# Designing a minibinder against ribosomal protein uS4

The binder covers a stretch of target surface where helices and neighboring loops present many lysines and arginines, interspersed with hydrophobic side chains. The target is small ribosomal subunit protein uS4 from a Candidatus Aenigmatarchaeota archaeon, and the minibinder has 92 residues. All structures and binding effects here are computed predictions, not measurements.

Target sequence: MRRFRRRYKKPKTPLDLRRIKEERKIINEYGLKRKKEIWIVESILRRFRERARELIAEKDKEKEKNLIEKLQKLGLLGKESALDDILALSVNDVLNRRLQTIAFKKGFGKTIKQARQLITHGHIAVDGRRIKFPGYLVPAKYENKISWYETSKMKGE

Starting binder: QEEEDDEDDDEDLEDEEDDEEYERALAFEILWIFEILKDDFSPEQMMELFEEFGPILSEAMEEYGDNEELAQFYDAFLELWGELEEEYERYQ

Folding the sequences together gives this model.
């Protein structure tokens, strides 16, 4: 049977005032609720960078193409990108692809925090499907297909 | 006799999602990323991610596992973890 040996872990580094200020700025800019949302993105980016470096060394063209195409479909990489461009991705780049961020920029909600609330309460759809988590990474092809979700009458009012 | 502290209380109370809603959203975000990119991570990276995020996912699924799409992603996550766990035990 599976066993989770460890609970969620905070950064091991002692207090770093520069890191604290940067995290607070990101939280405010992107309407995040807790620092964990930044740490998840940072963890994933570390893995992307490490994977990109491995693929550069191995020269596995098929895996290289697959990773690049997936990131292009998520709007994180441009049309003529290479593995080296993965190394340059930032937390901001990933946060810019969150449904919360894109929905706000498309006019859903008066503030970025209100956009988050609209999503969690089930009012937002991507290509007709209701998405209720703000951190959904919106595929590039769906960026212009964000809409209100139809929630009336289905419950038998 | 209601007091009018709406300016601060409204903003904080209405905009705050509770811990349950927050943990569900995190679980979905993690599982969505895993599902999209699982074949692109190395086994070691996958084990590190499972150990880092597993407790968050387990807690969320106990409280919100009724969501059909979330449960499907979580089942895929558990299969991957079981396969890696068996492989890891064989190296020990």

Each step makes replacements in the binder and compares the result with the best design so far.

## Step 1: D8→A and L78→M

What happens when D8, which has no steady target contact, becomes alanine and L78, which rests on target R2, becomes methionine?

Predicted binding is unchanged, and neither replacement is kept. M78 lies against target F4 instead, perhaps trading one contact for an equivalent one.

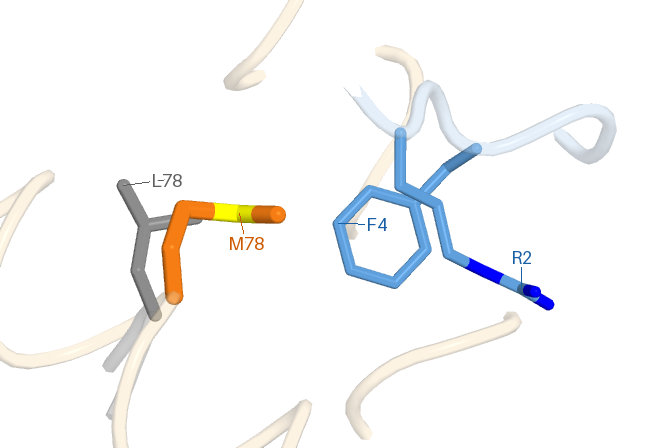
L78→M near target R2 and F4, with the old side chain gray, the new one orange and target residues blue. These views use one predicted model apiece and draw its polar contacts as dashes; a bond that most other predictions lack is treated as absent in the text.

## Step 2: E14→F and E17→V

E14 grazes target Q117, while E17 hydrogen-bonds to target K33 through the backbone and forms a salt bridge with target R116. How do hydrophobic side chains fare here?

Predicted binding is much weaker, and both are discarded. No reliable pose emerges. Valine cannot form the salt bridge, a possible cause, though E14→F may also contribute.

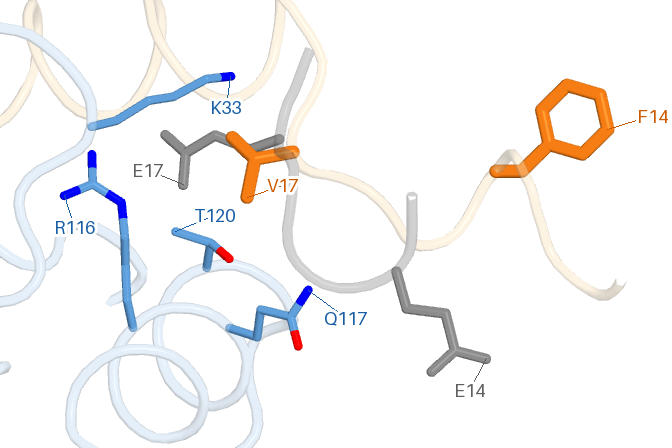
E17→V and E14→F with target K33, R116, Q117 and T120.

## Step 3: E23→D and I56→T

E23 forms a salt bridge with target K36, and I56 packs against target Y8. What do smaller side chains do?

Predicted binding is reduced, so the starting design stays. D23 only brushes target R34, and T56 hardly reaches target R6 and Y8. Either replacement could be responsible.

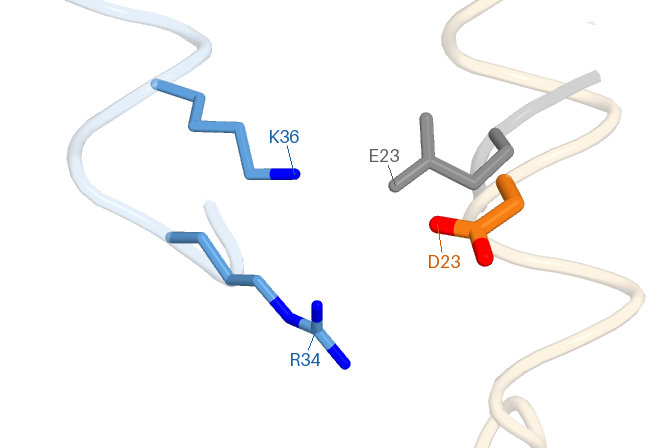
E23→D with target R34 and K36.

## Step 4: L37→F

L37, on the first helix, sits against target F48 and K70. What does an aromatic ring do here?

Predicted binding is improved, and this becomes the best design so far. F37 keeps both contacts and adds target L74, while binder I36 gains target L137. The larger ring probably fills this hydrophobic patch more completely.

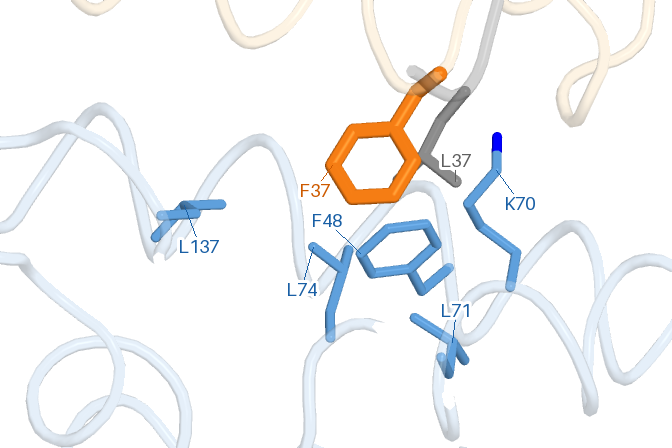
L37→F with target F48, K70, L71, L74 and L137.

## Step 5: D10→E and E23→I

What follows from lengthening D10, which has no steady contact, and replacing E23, the partner of target K36, with isoleucine?

The predicted effect is neutral, and neither is kept. The pose shifts, and neither new residue holds a contact. The salt bridge seems dispensable here, although a new hydrogen bond from binder Q45 to target E50 may compensate.

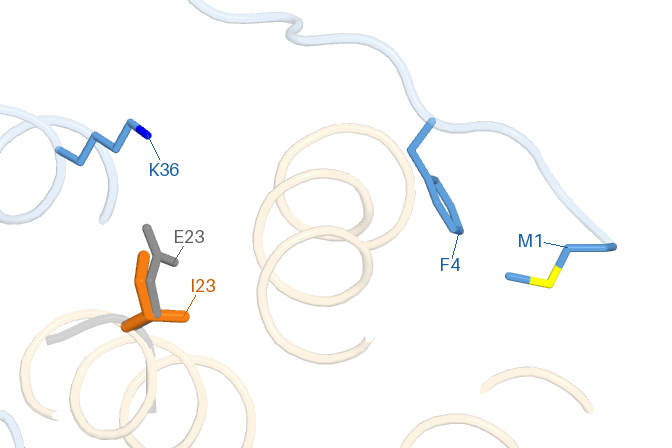
E23→I with target M1, F4 and K36.

## Step 6: E7→P, E14→D, E48→D and L49→R

E7 has no steady partner, and E14 grazes target Q117. E48 forms a salt bridge with target R47, against which L49 packs. How do these four replacements fare?

They are expected to reduce affinity sharply and are dropped. Without a dependable pose the cause is uncertain, but an arginine at 49 could repel target R47.

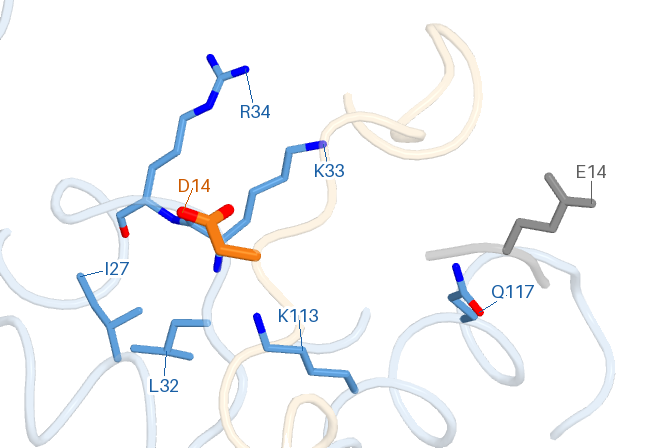
E14→D, laid onto the earlier design's pose, with target K33, R34, K113 and Q117.

## Step 7: L13→F, I33→F, F41→Y and E52→W

L13 skims target Q117, I33 touches target I44, and F41 lies against target R47 and F48. E52 hydrogen-bonds to target S43 and pairs with target R47. What does added aromatic bulk do?

Predicted binding is far weaker, so none is retained. The complex cannot be modelled with confidence. Crowding or the missing charge at 52 might explain the drop.

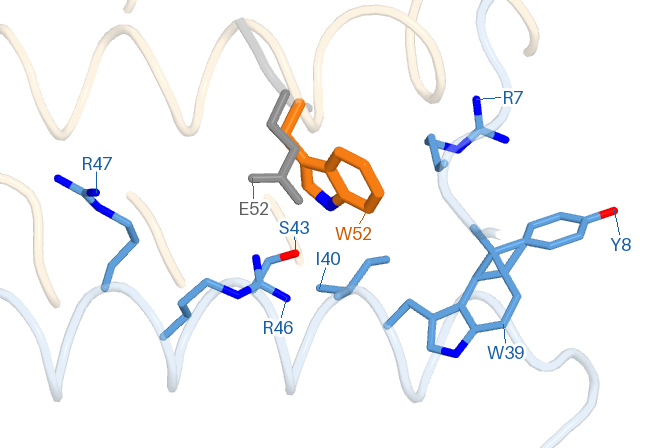
E52→W with target I40, S43, R46 and R47.

## Step 8: L13→F, W32→D, I36→D and E48→M

L13 is near target Q117, W32 covers target F133 and Y136, I36 touches target L74 and L137, and E48 pairs with target R47. What results from replacing all four?

The predicted effect is negative, and the set is dropped. In a shifted pose, F13 meets target K113 and D32 still touches both rings. D36 loses its hydrophobic contacts, and M48 touches target R47 without a salt bridge. Less hydrophobic burial and the lost charge pair may both matter.

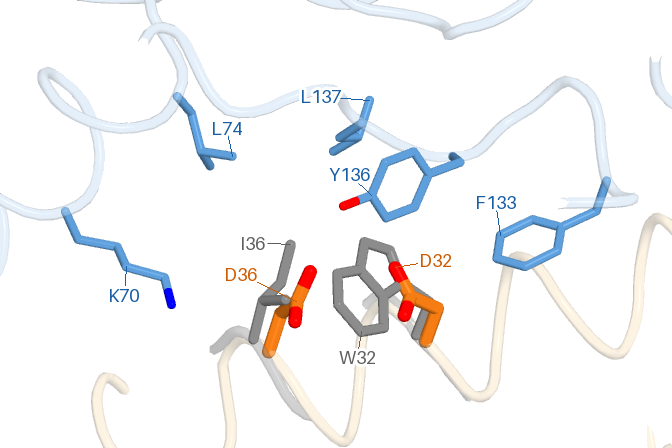
W32→D and I36→D with target K70, L74, F133, Y136 and L137.

## Step 9: A25→D

A25 lightly touches target F133 and P134. How does aspartate behave here?

Predicted binding is unchanged, so A25 stays. D25 packs against target P134, but the pose moves and binder E17 loses its bonds to target K33 and R116. Gains and losses may cancel.

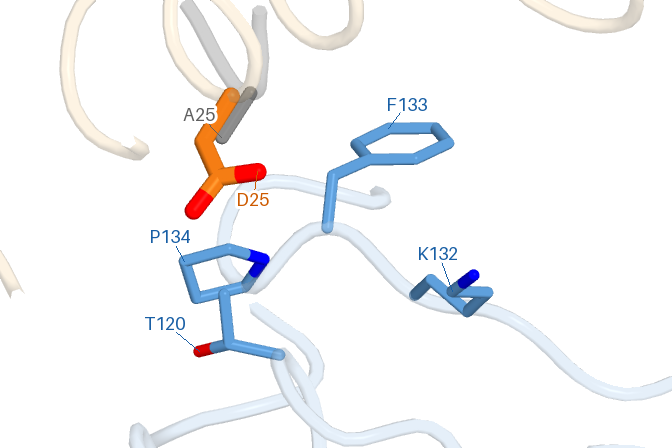
A25→D with target T120, K132, F133 and P134.

## Step 10: D10→N, L13→V, D19→S and E21→Q

D10 has no steady contact, L13 and E21 graze target Q117 and H121 respectively, and D19 forms a salt bridge with target R34. What does this less acidic combination do?

It leaves predicted binding about the same and is not adopted. Of the four, only Q21 retains even a light contact, so the bridge to target R34 appears to add little.

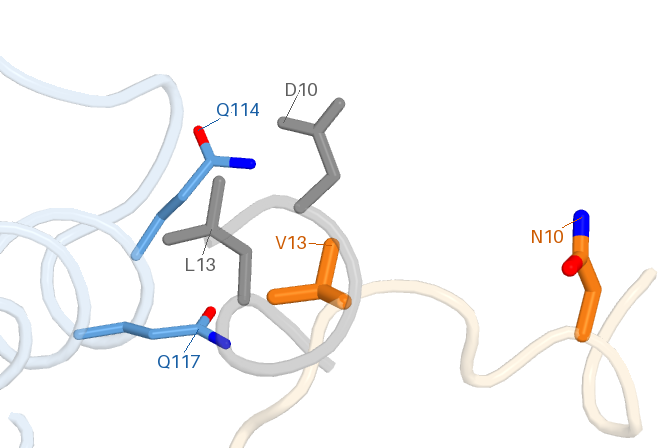
L13→V and D10→N with target Q114 and Q117, the old binder laid onto the new pose.

## Step 11: F28→T, E48→D, E52→K and E59→K

F28 rests on target F133, E48 and E52 both pair with target R47, and E59 has no steady partner. What happens with a smaller residue at 28, a shorter acid and two lysines?

Predicted binding is weaker, and all four are discarded. The pose shifts, with T28 and D48 keeping their partners. K52 sits near target R46 and R47, making charge repulsion a plausible cause.

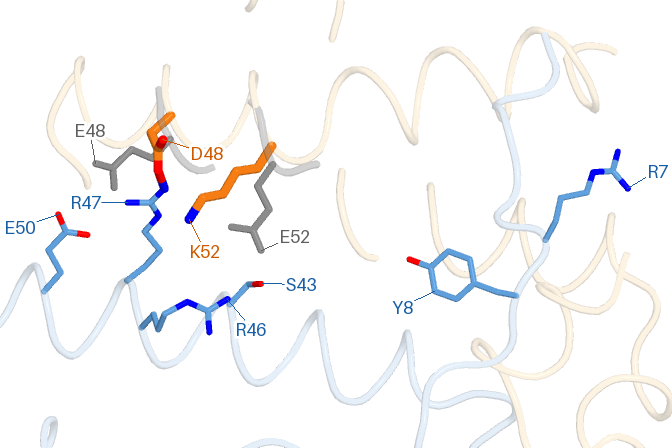
E52→K and E48→D with target S43, R46, R47 and E50.

## Step 12: Q1→H and E59→R

Neither Q1 nor E59 contacts the target steadily. What do histidine and arginine bring?

Predicted binding is unchanged, and neither is kept. The pose shifts and R59 approaches the like charge of target K36, apparently at little net cost.

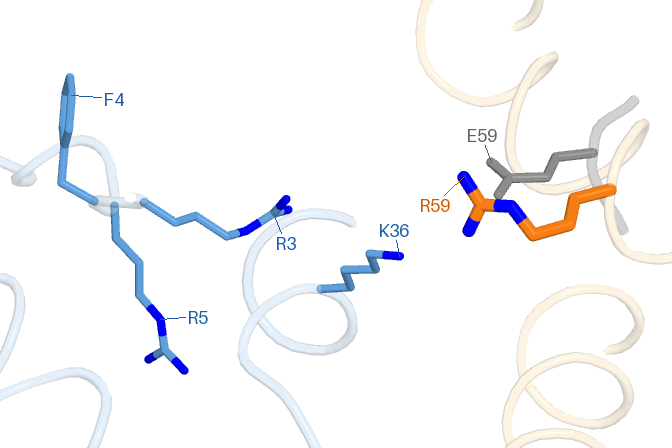
E59→R with target R3, F4, R5 and K36.

## Step 13: A25→D and F28→Q

A25 skims target F133 and P134, and F28 packs against target F133. How do two polar residues fare here together?

Predicted binding is greatly improved, making this the best design so far. In a shifted pose, D25, Q28 and binder E29 all pack against target F133, and D25 also meets target P134. Since A25→D alone was neutral, the gain points to F28→Q, possibly in cooperation with D25. Removing the rigid ring may let the helix settle more snugly.

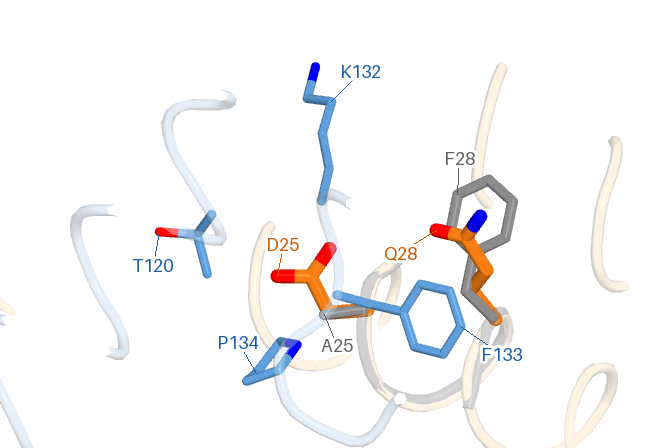
A25→D and F28→Q with target T120, K132, F133 and P134.

## Step 14: Q1→H, E2→D, I36→E and A76→E

Q1, E2 and A76 lack steady contacts. I36 touches target L74 and L137 and makes a backbone hydrogen bond with target K70. What do these replacements change?

They are expected to enhance affinity, and all four are carried forward. The pose shifts, and E36 exchanges the leucine contacts for packing and a salt bridge with target K70. That is the likeliest source of the gain, though it is not tested alone.

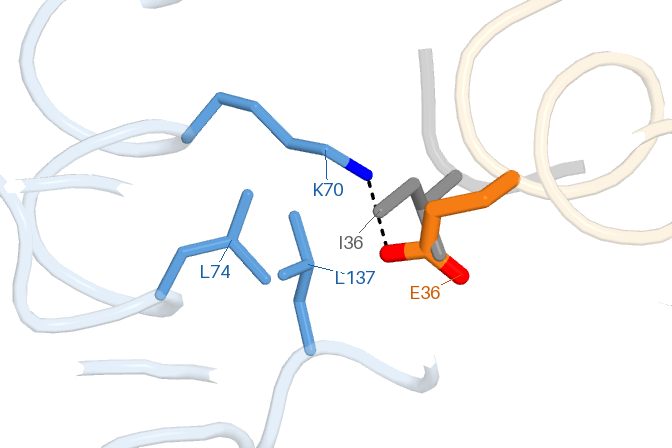
I36→E with target K70, L74 and L137.

## Step 15: E17→G and E23→D

E17 engages target K33 and R116, and E23 pairs with target K36. What happens when both are shortened?

Predicted binding is reduced, and both glutamates stay. G17 holds no contact, and D23 only grazes target R34. E23→D also appears in step 3, so the blame cannot fall on glycine alone.

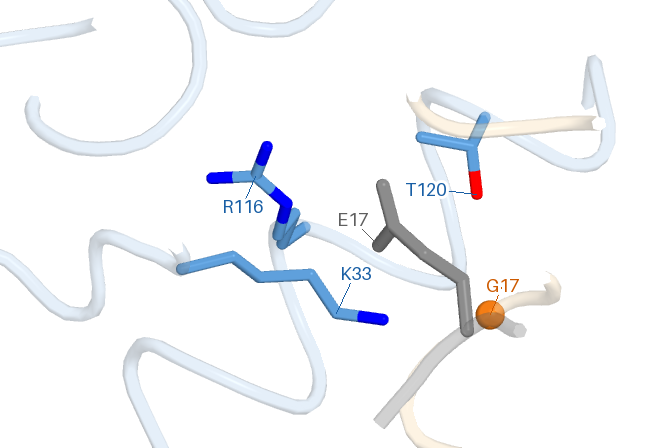
E17→G with target K33, R116 and T120.

## Step 16: E16→L, E36→D, E52→Q and E85→L

E16 brushes target K33, E36 pairs with target K70, E52 bridges to target R46 and R47, and E85 has no steady partner. What follows from replacing these glutamates?

The predicted effect is strongly negative, and the set is dropped. D36 keeps its salt bridge but loses its packing. Q52 still hydrogen-bonds to target S43 but loses both salt bridges. Every variant lacking E52 has fared worse, suggesting that its charge matters, although other replacements always accompany it.

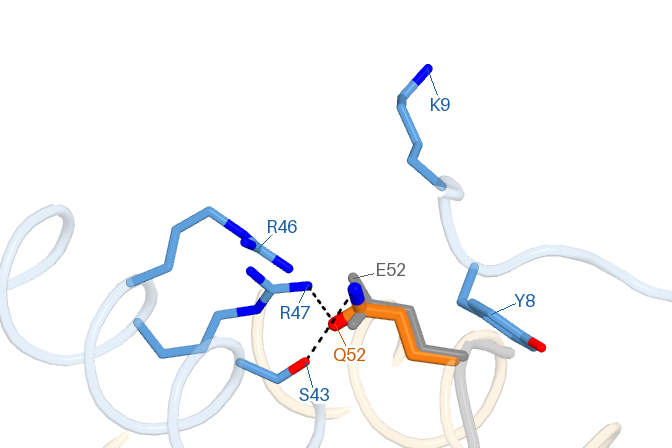
E52→Q with target S43, R46 and R47.

## Step 17: E11→V and Y88→L

E11 grazes target R34, and Y88 has no steady contact. How do valine and leucine compare?

Predicted binding is unchanged, and neither is kept. V11 merely brushes target K33 and L88 has no partner, so both positions seem peripheral.

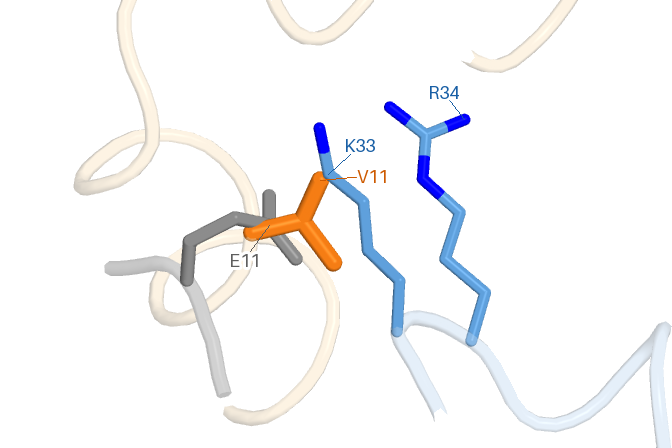
E11→V with target K33 and R34.

## The final design

The overall best comes from step 14 and carries Q1→H, E2→D, A25→D, F28→Q, I36→E, L37→F and A76→E. Its predicted binding is much stronger than that of the starting design, and its interface is modelled with confidence.

Final binder: HDEEDDEDDDEDLEDEEDDEEYERDLAQEILWIFEEFKDDFSPEQMMELFEEFGPILSEAMEEYGDNEELAQFYDEFLELWGELEEEYERYQ

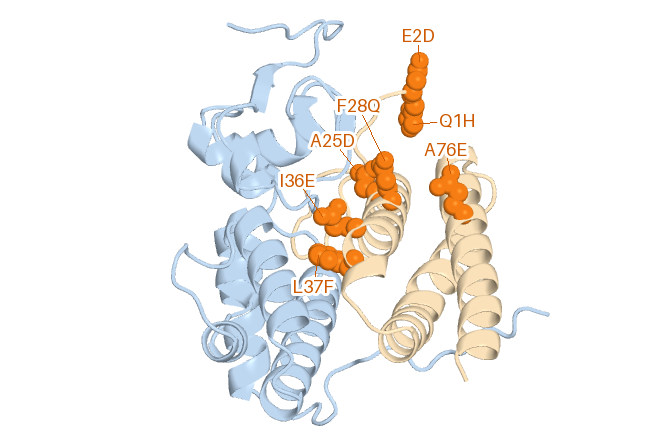
The final complex, with the target pale blue, the binder pale orange and side chains that differ from the start as orange spheres.

## What this target wants from a binder

The predictions favor a hydrophobic center edged with acids. The clearest single gain is phenylalanine at binder position 37, against target I44, F48, K70 and L74. Binder L26, I30, I33 and F53 cover target I40 and I44, while binder F41 and L49 lie along target R47. At target F133, the models favor binder Q28 together with D25, next to W32.

Around this center, they favor glutamate at binder 36 for target K70, at 52 for target R46 and R47, and at 17 for target K33 and R116. The salt bridges from binder D19 and E23 look more expendable.

The predictions argue against positive charge at binder 49 or 52, several bulky additions at once, and aspartate at 23 or 36. These cautions come from combined replacements, so each remains tentative.